Q: The target is the HicA protein from Actinomycetes, with this sequence: MADKQLDGLLKDLESQGFTIERRSRGLFAYSPDRTKAPVAIHLTPSDHRSWLNMLSQLKRAGYIRKRK

The starting antibody Fv, numbered sequentially along each chain, is: VH: QVQLQQSGPRLVRPSQTLSLTCAISGDSINKVLSEWSWIRQSPSRGLEWLGRTVKLVRFTNDYAVSVKSRITVNPDTSRNQFTLQLNSVTPEDTALYYCARAVLLDWFGVIVYWGQGTLVTVSS VL: QSALTQPASVSGSPGQSITISCTGTSSNIGGDGPVSWYQQHPDKAPKVLLYDVSKRPSGVSSRFSGSKSGNTASLTISGLQAEDQADYHCSSTDDNDYTVFGGGTKLTVL

This is the structural model for those sequences.
Amino acid sequence: MADKQLDGLLKDLESQGFTIERRSRGLFAYSPDRTKAPVAIHLTPSDHRSWLNMLSQLKRAGYIRKRK
Amino acid sequence: QVQLQQSGPRLVRPSQTLSLTCAISGDSINKVLSEWSWIRQSPSRGLEWLGRTVKLVRFTNDYAVSVKSRITVNPDTSRNQFTLQLNSVTPEDTALYYCARAVLLDWFGVIVYWGQGTLVTVSS
Amino acid sequence: QSALTQPASVSGSPGQSITISCTGTSSNIGGDGPVSWYQQHPDKAPKVLLYDVSKRPSGVSSRFSGSKSGNTASLTISGLQAEDQADYHCSSTDDNDYTVFGGGTKLTVL
């Protein structure tokens, strides 16, 4: 379940022009707006606050969550 | 458990292409965030990371600067394996070649699973 | 040459503690690059001992410990045993997040 949720998020981010990079300290999303800081992608859904904080940071970087 | 089984020729002539295969069991190469690497070892240079393929939305490859112009790592999801191609080899490419799988431990990519190694000699 | 510098060899007697150094630069160990250590017995693939400087994977003895100061990481093996005789490799990542290795250290237990 977590793998499908993560795969869906990565595809959605890429469709919106984000670049996804695997770095030594984790996975990072880079906004098409180069003035925005990269956002760490949290890989374990068990930390609910970290996941919500990540989504909030993605929104500030221009990410638009899909409805539904 | 994850197991990596290597195959390929042990002798390659200079200027030819070195090709090795790493077959995977106990895991899927197509799993998101899976990371599959080639590393070689020689007495003069020790362990040397050559490159990797990483499954994100698609496979993304990263190659060491020293071999970047000559290397290709190819994932094969239908056979659950990945290959190394190293073009235009010289005797300096003689080494023990390992395939490997990195896992995330506390968000760090750590090379945990290694193939059995293939000693490749480049010689006339 | 190897990106990280290790001594070629180190020796110790059973029961002693020994330390193996691994020196890099500000682009790897001295920066944000994590440090890992691998043990390699003859004719075997390397086995991870430590990651992120000092963390031990499950099943690795607490006799193995790690530290870092500036550009230098250290592996300490306490209570040295005969089976600790092996090659030891350090690794980190560079500014491109690519893996770099040390040249390796041969540990002899006398």
């Amino acid at each position: 379940m977590a793998d499908k949720q993560l795969d869906g998020l990565l595809k959605d981010l890429e469709s919106q022009g984000f670049t996804i990079e695997r770095r030594s300290r984790g996975l990072f999303a880079y906004s098409p707006d180069r003035t925005k800081a990269p956002v760490a992608i949290h890989l374990t859904p068990s930390d609910h606050r970290s996941w919500l904080n990540m989504l909030s940071q993605l929104k500030r970087a221009g990410y638009i969550r899909k409805r539904k | 458990q994850v197991q990596l089984q290597q195959s390929g020729p042990r002798l390659v002539r200079p200027s030819q292409t070195l090709s090795l295969t790493c077959a995977i069991s106990g895991d899927s190469i197509n799993k998101v965030l899976s990371e599959w690497s080639w590393i070689r070892q020689s007495p003069s240079r020790g362990l040397e990371w050559l490159g990797r393929t990483v499954k994100l939305v698609r496979f993304t490859n990263d190659y060491a600067v020293s071999v970047k112009s000559r290397i290709t790592v190819n994932p094969d999801t239908s056979r659950n394996q990945f290959t190394l191609q190293l073009n235009s080899v010289t005797p300096e490419d003689t080494a023990l070649y390992y395939c490997a799988r990195a896992v995330l431990l506390d968000w760090f990519g750590v090379i945990v699973y290694w193939g059995q190694g293939t000693l490749v000699t480049v010689s006339s | 040459q190897s990106a990280l510098t290790q001594p070629a060899s180190v020796s110790g007697s059973p029961g002693q503690s020994i330390t193996i150094s691994c020196t890099g630069t500000s682009s790897n160990i001295g920066g944000d690059g994590p440090v890992s250590w691998y043990q390699q017995h003859p004719d075997k693939a390397p086995k991870v001992l430590l990651y992120d400087v000092s963390k031990r994977p499950s099943g690795v003895s607490s006799r193995f410990s790690g530290s870092k100061s500036g550009n230098t990481a250290s592996l300490t093996i306490s209570g040295l045993q005969a089976e600790d005789q092996a090659d030891y490799h350090c690794s980190s990542t560079d500014d491109n997040d690519y893996t770099v290795f040390g040249g390796g250290t041969k540990l002899t237990v006398l």

A: All structures and binding outcomes discussed here are computed predictions, and none comes from an assay.

Q: What does heavy-chain V57->K + F108->D do, in CDR-H2 and CDR-H3?

A: It is expected to hurt. In the starting design, heavy-chain V57 rests against L10, K11 and E14 on a target helix, and heavy-chain F108 lies against target R25. The candidate cannot be placed reliably, so its contacts are unknown. Charges may suit these sites poorly, though neither mutation can be blamed alone.

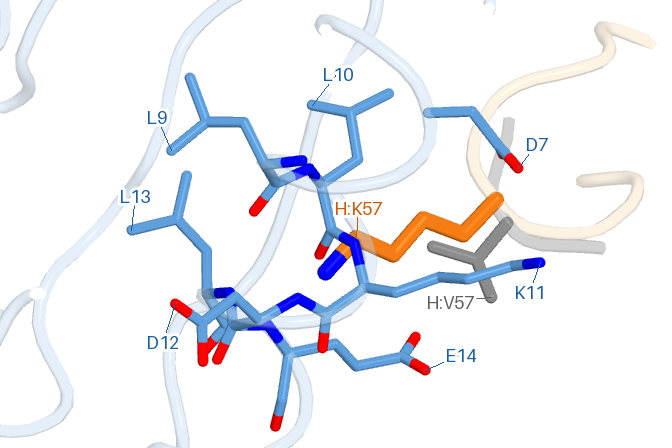
Heavy-chain V57->K is overlaid on the earlier pose near target L10, K11 and E14, with the old side chain gray, the new one orange and the target blue. Only one of the repeated predictions is pictured each time, with dashes for its possible hydrogen bonds; the description keeps to bonds found in a majority of the models.

Q: What about heavy-chain L33->G + R58->K, in CDR-H1 and CDR-H2?

A: This is a poorer predicted binder than the start. Heavy-chain L33 meets the target's hydrophobic L6, L27 and L43, while heavy-chain R58 forms a salt bridge with target E14. Glycine removes a side chain, and lysine keeps the charge with less scope for hydrogen bonding. Without a dependable pose, the cause stays open.

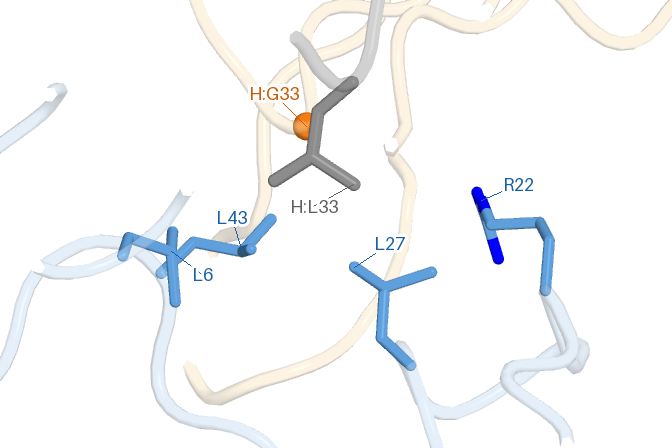
Heavy-chain L33->G is shown with target L6, L27 and L43.

Q: And heavy-chain V57->R alone?

A: It is expected to reduce affinity. Valine's fit against target L10, K11 and E14 gives way to an uncertain binding mode. Arginine could in principle pair with E14, but a long cation probably sits badly beside a leucine and a lysine.

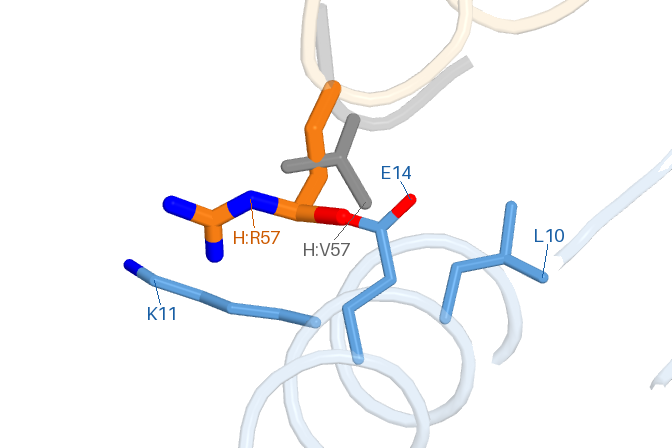
Heavy-chain V57->R appears beside target L10, K11 and E14.

Q: How does heavy-chain V32->F + L33->F fare in CDR-H1?

A: The pair is predicted to be damaging, so the start remains the running best. Heavy-chain V32 originally contacts target D3 and L6, next to heavy-chain L33 on the leucine patch. No convincing pose emerges with the phenylalanines, whose rings may be too bulky even for a hydrophobic surface.

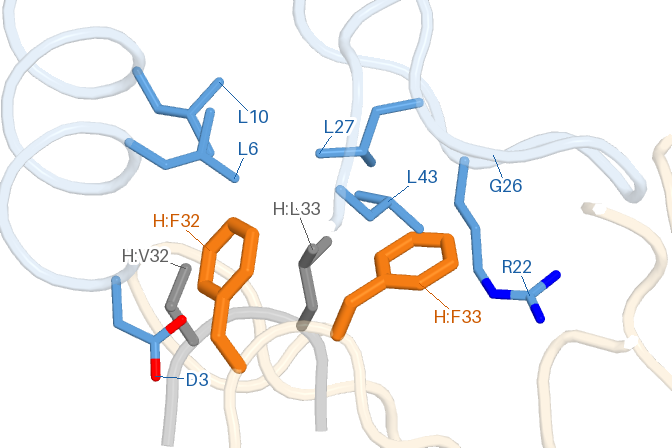
Heavy-chain V32->F + L33->F is drawn with target D3, L6, L27 and L43.

Q: What happens with heavy-chain L33->G + W107->S, in CDR-H1 and CDR-H3?

A: It is a far better predicted binder and becomes the running best. Heavy-chain G33 only grazes target L43. Heavy-chain S107 keeps the backbone hydrogen bond to target G26 but gives up tryptophan's contacts with I41, H42 and L43. Meanwhile, heavy-chain V32 gains a backbone hydrogen bond to target D3 and contact with D7. Heavy-chain R52 loses its hydrogen bond to target R22 and lies near that residue's positive charge, and light-chain T93 loses its bond to target S24.

These contacts hardly explain so large a gain, though less bulk may let the loops settle better. Since L33->G also appears in a poorer candidate, its partner mutation seems to matter.

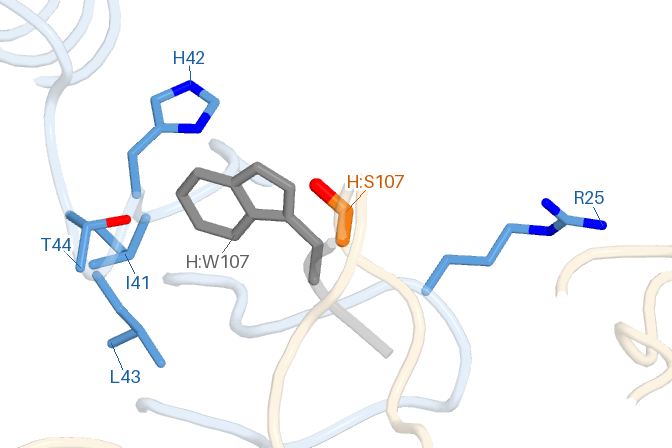
Heavy-chain W107->S is shown near target I41, H42 and L43.

Q: On that background, what does heavy-chain K31->T + S107->E do?

A: Predicted affinity falls. Heavy-chain position 31 still just brushes target D3, heavy-chain E107 retains the backbone bond to target G26, and light-chain T93 regains its bond to target S24. The contacts offer no clear reason for the decline.

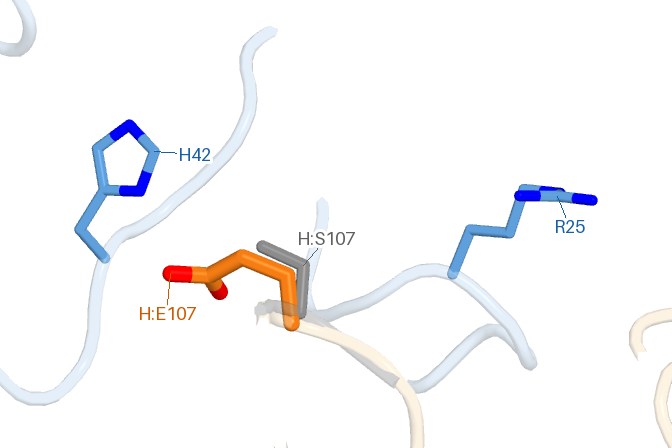
Heavy-chain S107->E appears with target R25 and H42.

Q: And heavy-chain K31->R + S107->G at the same positions?

A: This is predicted to be tolerated, with no real change, and is not carried forward. Contact with target D3 stays marginal, and glycine preserves the bond to target G26, which needs no side chain. Heavy-chain L104 gains contact with target G26, while light-chain D97 loses a bond to the backbone of target S24.

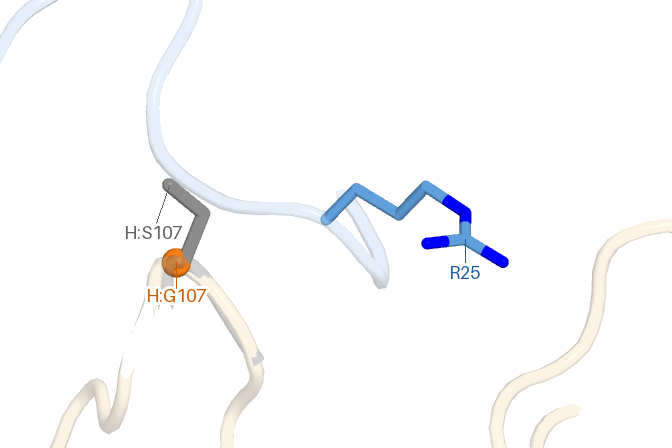
Heavy-chain S107->G is drawn beside target R25.

Q: What does heavy-chain G109->M do in CDR-H3?

A: It is expected to enhance affinity and joins the running best. Glycine scarcely reaches target R22 and S24, whereas methionine lies against R22 and forms a backbone-to-backbone hydrogen bond with S24. Target R22 also gains packing from heavy-chain R52 and a backbone hydrogen bond from light-chain D97, although heavy-chain S107 loses its bond to target G26. The flexible, nonpolar side chain plausibly fills space along the arginine's hydrocarbon stem.

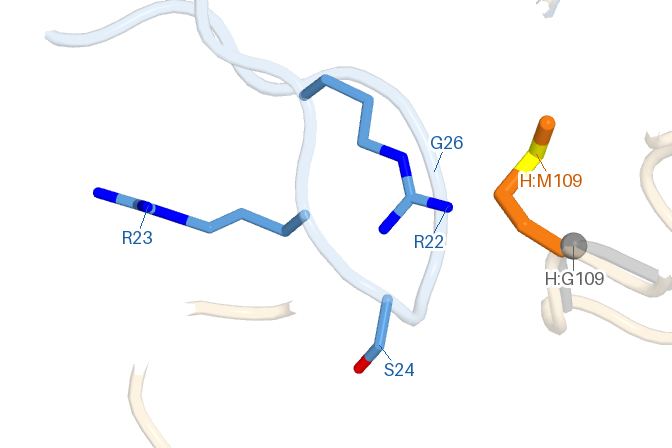
Heavy-chain G109->M is shown with target R22, S24 and G26.

Q: How about heavy-chain R52->D + light-chain T93->L, in CDR-H2 and CDR-L3?

A: That is expected to hurt badly. In the running best, heavy-chain R52 leans on target R22 despite their like charges, and light-chain T93 contacts target S24. Aspartate looks complementary on paper, yet the candidate has no trustworthy pose. Lost packing or crowding by leucine could be responsible.

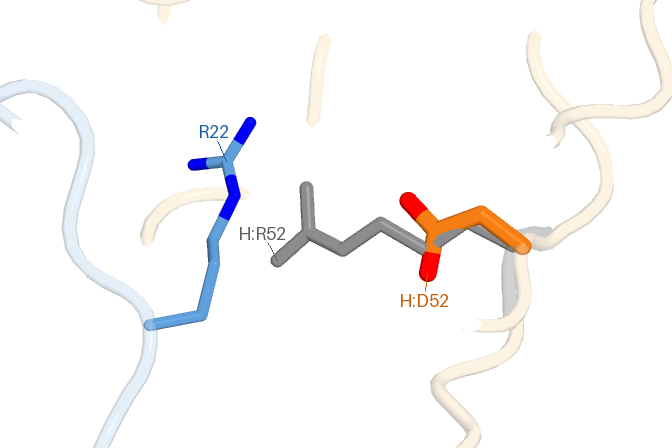
Heavy-chain R52->D is overlaid on the earlier pose beside target R22.

Q: What comes of heavy-chain K31->Y + G33->I?

A: It is a much poorer predicted binder. Beforehand, heavy-chain K31 skims target D3, and heavy-chain G33 skims target L27 and L43. The new arrangement is unresolved, but added bulk may keep CDR-H1 from seating.

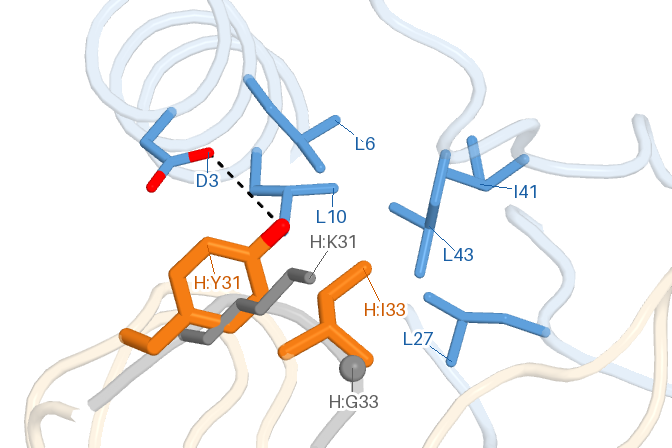
Heavy-chain K31->Y + G33->I appears with target D3, L27 and L43.

Q: And heavy-chain K55->R + light-chain T93->S, in CDR-H2 and CDR-L3?

A: The pair is predicted to be advantageous, and both mutations are kept. Heavy-chain R55 preserves lysine's salt bridge with target D7, while light-chain S93 touches target S24 more lightly than threonine does. Arginine may pair better with the carboxylate, or serine may give the target loop room. Their effects cannot be separated.

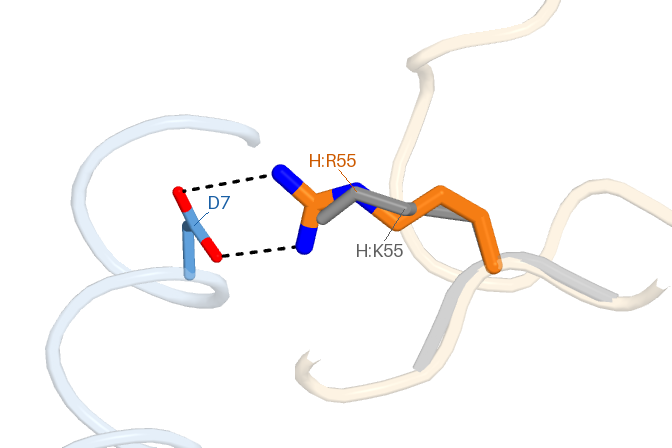
Heavy-chain K55->R is drawn with target D7.

Q: What about heavy-chain R52->G + light-chain D97->W, in those same loops?

A: It is expected to reduce affinity. Heavy-chain G52 no longer reaches target R22. Light-chain D97 offers a salt bridge to target R23 and hydrogen bonds to R22 and S24, which tryptophan replaces with simple packing against R22. Heavy-chain M109 shifts its backbone bond from target S24 to R25, and light-chain D94 picks up S24. Losing the aspartate's polar network is a plausible cost, though the glycine may contribute.

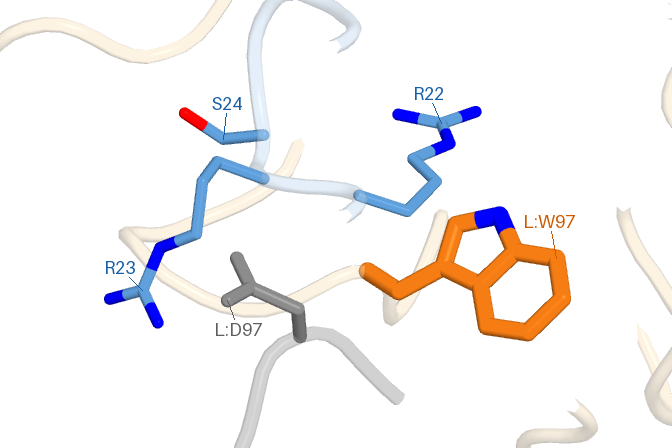
Light-chain D97->W is shown beside target R22, R23 and S24.

Q: How does heavy-chain A102->G + F108->V fare in CDR-H3?

A: It is expected to help and becomes the running best. Heavy-chain position 102 has no persistent target contact either way, and heavy-chain V108 only brushes target S24 and R25, where phenylalanine rests against R25. However, heavy-chain M109 now also packs against target S24 and G26, and heavy-chain L56 reaches target E21. Smaller residues may let their neighbors approach more closely.

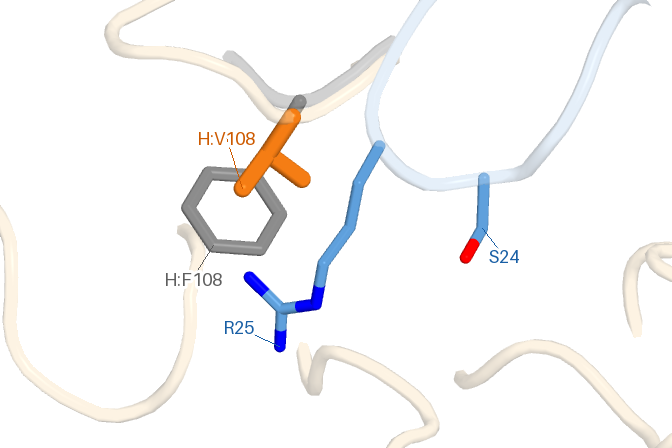
Heavy-chain F108->V appears with target S24 and R25.

Q: What does heavy-chain V57->T + light-chain G33->R do, the latter in CDR-L1?

A: Predicted binding is about the same, so the running best stands. Heavy-chain T57 keeps valine's contacts with target L10, K11 and E14 and adds a hydrogen bond to E14. Light-chain position 33 stays at the fringe of target R25. Heavy-chain R55 comes near the like charge of target K11, and heavy-chain L56 loses target E21. Threonine's valine-like shape probably fits where lysine and arginine seem not to.

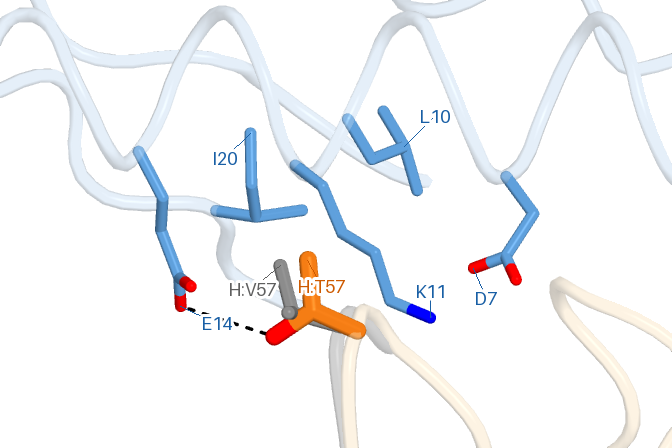
Heavy-chain V57->T is drawn with target L10, K11 and E14.

Q: And heavy-chain N30->D + V32->A, in CDR-H1?

A: This is predicted to be neutral and is not adopted. Heavy-chain position 30 loses its faint contact with target D3. Heavy-chain A32 also lets go of D3 but still meets target L6 and D7, while heavy-chain L56 loses target E21. The contacts with D3 therefore appear dispensable.

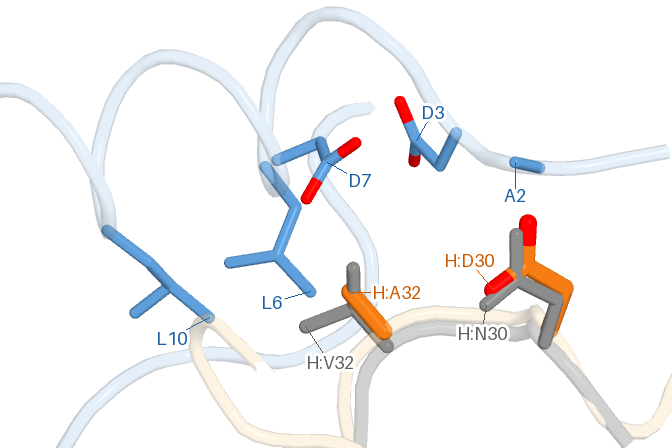
Heavy-chain N30->D + V32->A is shown near target D3, L6 and D7.

Q: What happens with heavy-chain L56->W + light-chain D97->Y, in CDR-H2 and CDR-L3?

A: The combination is predicted to be severely damaging. Heavy-chain position 56 moves from target I20, E21 and L27 to R22, L27 and L43. Light-chain Y97 lies along target R22, R23 and S24 without aspartate's salt bridge or hydrogen bonds. Target R22 also loses its salt bridge with heavy-chain E35 and its packing with heavy-chain R52, and heavy-chain L104 leaves target G26. The large rings seem to disrupt polar pairing that their packing cannot replace.

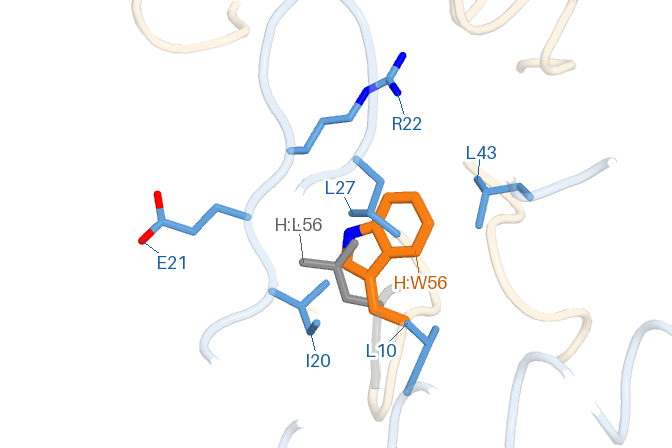
Heavy-chain L56->W appears among target I20, R22, L27 and L43.

Q: Which candidate is best overall?

A: The one carrying heavy-chain L33->G + K55->R + A102->G + W107->S + F108->V + G109->M and light-chain T93->S. It is a far better predicted binder than the start, with a confidently modelled interface. Its sequence is: VH: QVQLQQSGPRLVRPSQTLSLTCAISGDSINKVGSEWSWIRQSPSRGLEWLGRTVRLVRFTNDYAVSVKSRITVNPDTSRNQFTLQLNSVTPEDTALYYCARGVLLDSVMVIVYWGQGTLVTVSS VL: QSALTQPASVSGSPGQSITISCTGTSSNIGGDGPVSWYQQHPDKAPKVLLYDVSKRPSGVSSRFSGSKSGNTASLTISGLQAEDQADYHCSSSDDNDYTVFGGGTKLTVL

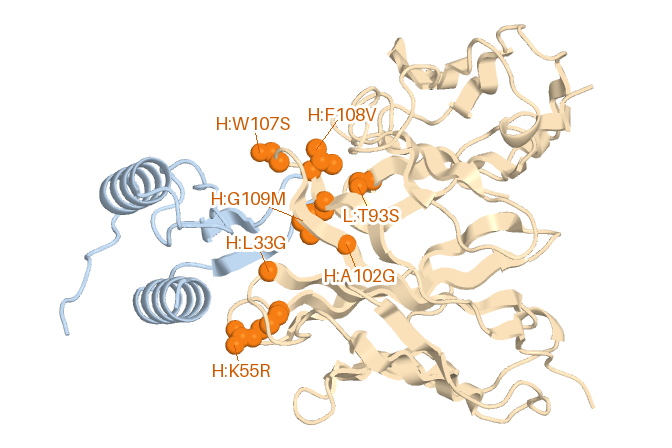
The whole final complex shows the target in pale blue and the binder in pale orange, with side chains that differ from the start as orange spheres.

Q: What does this target want from a binder?

A: The predictions favor acidic partners for the target's arginines: heavy-chain E35 for R22, light-chain D97 for R23 and light-chain D52 for R25. Light-chain D97 also hydrogen-bonds to target S24, and heavy-chain M109, the only gain traced to a single mutation, adds flexible nonpolar packing alongside.

On the target helix, they favor arginines at heavy-chain 55 and 58 facing D7 and E14, with a compact valine or threonine at heavy-chain 57. Modest hydrophobic residues, heavy-chain V32, L56 and L104, cover target L6, L27 and L43.

Small residues are favored at heavy-chain 33, 102, 107 and 108 and light-chain 93, although that evidence comes from paired mutations. The predictions argue against a long cation at heavy-chain 57 and, again from pairs, against added bulk in CDR-H1, aromatic rings at heavy-chain 56 or light-chain 97, and replacing heavy-chain R52 on charge alone.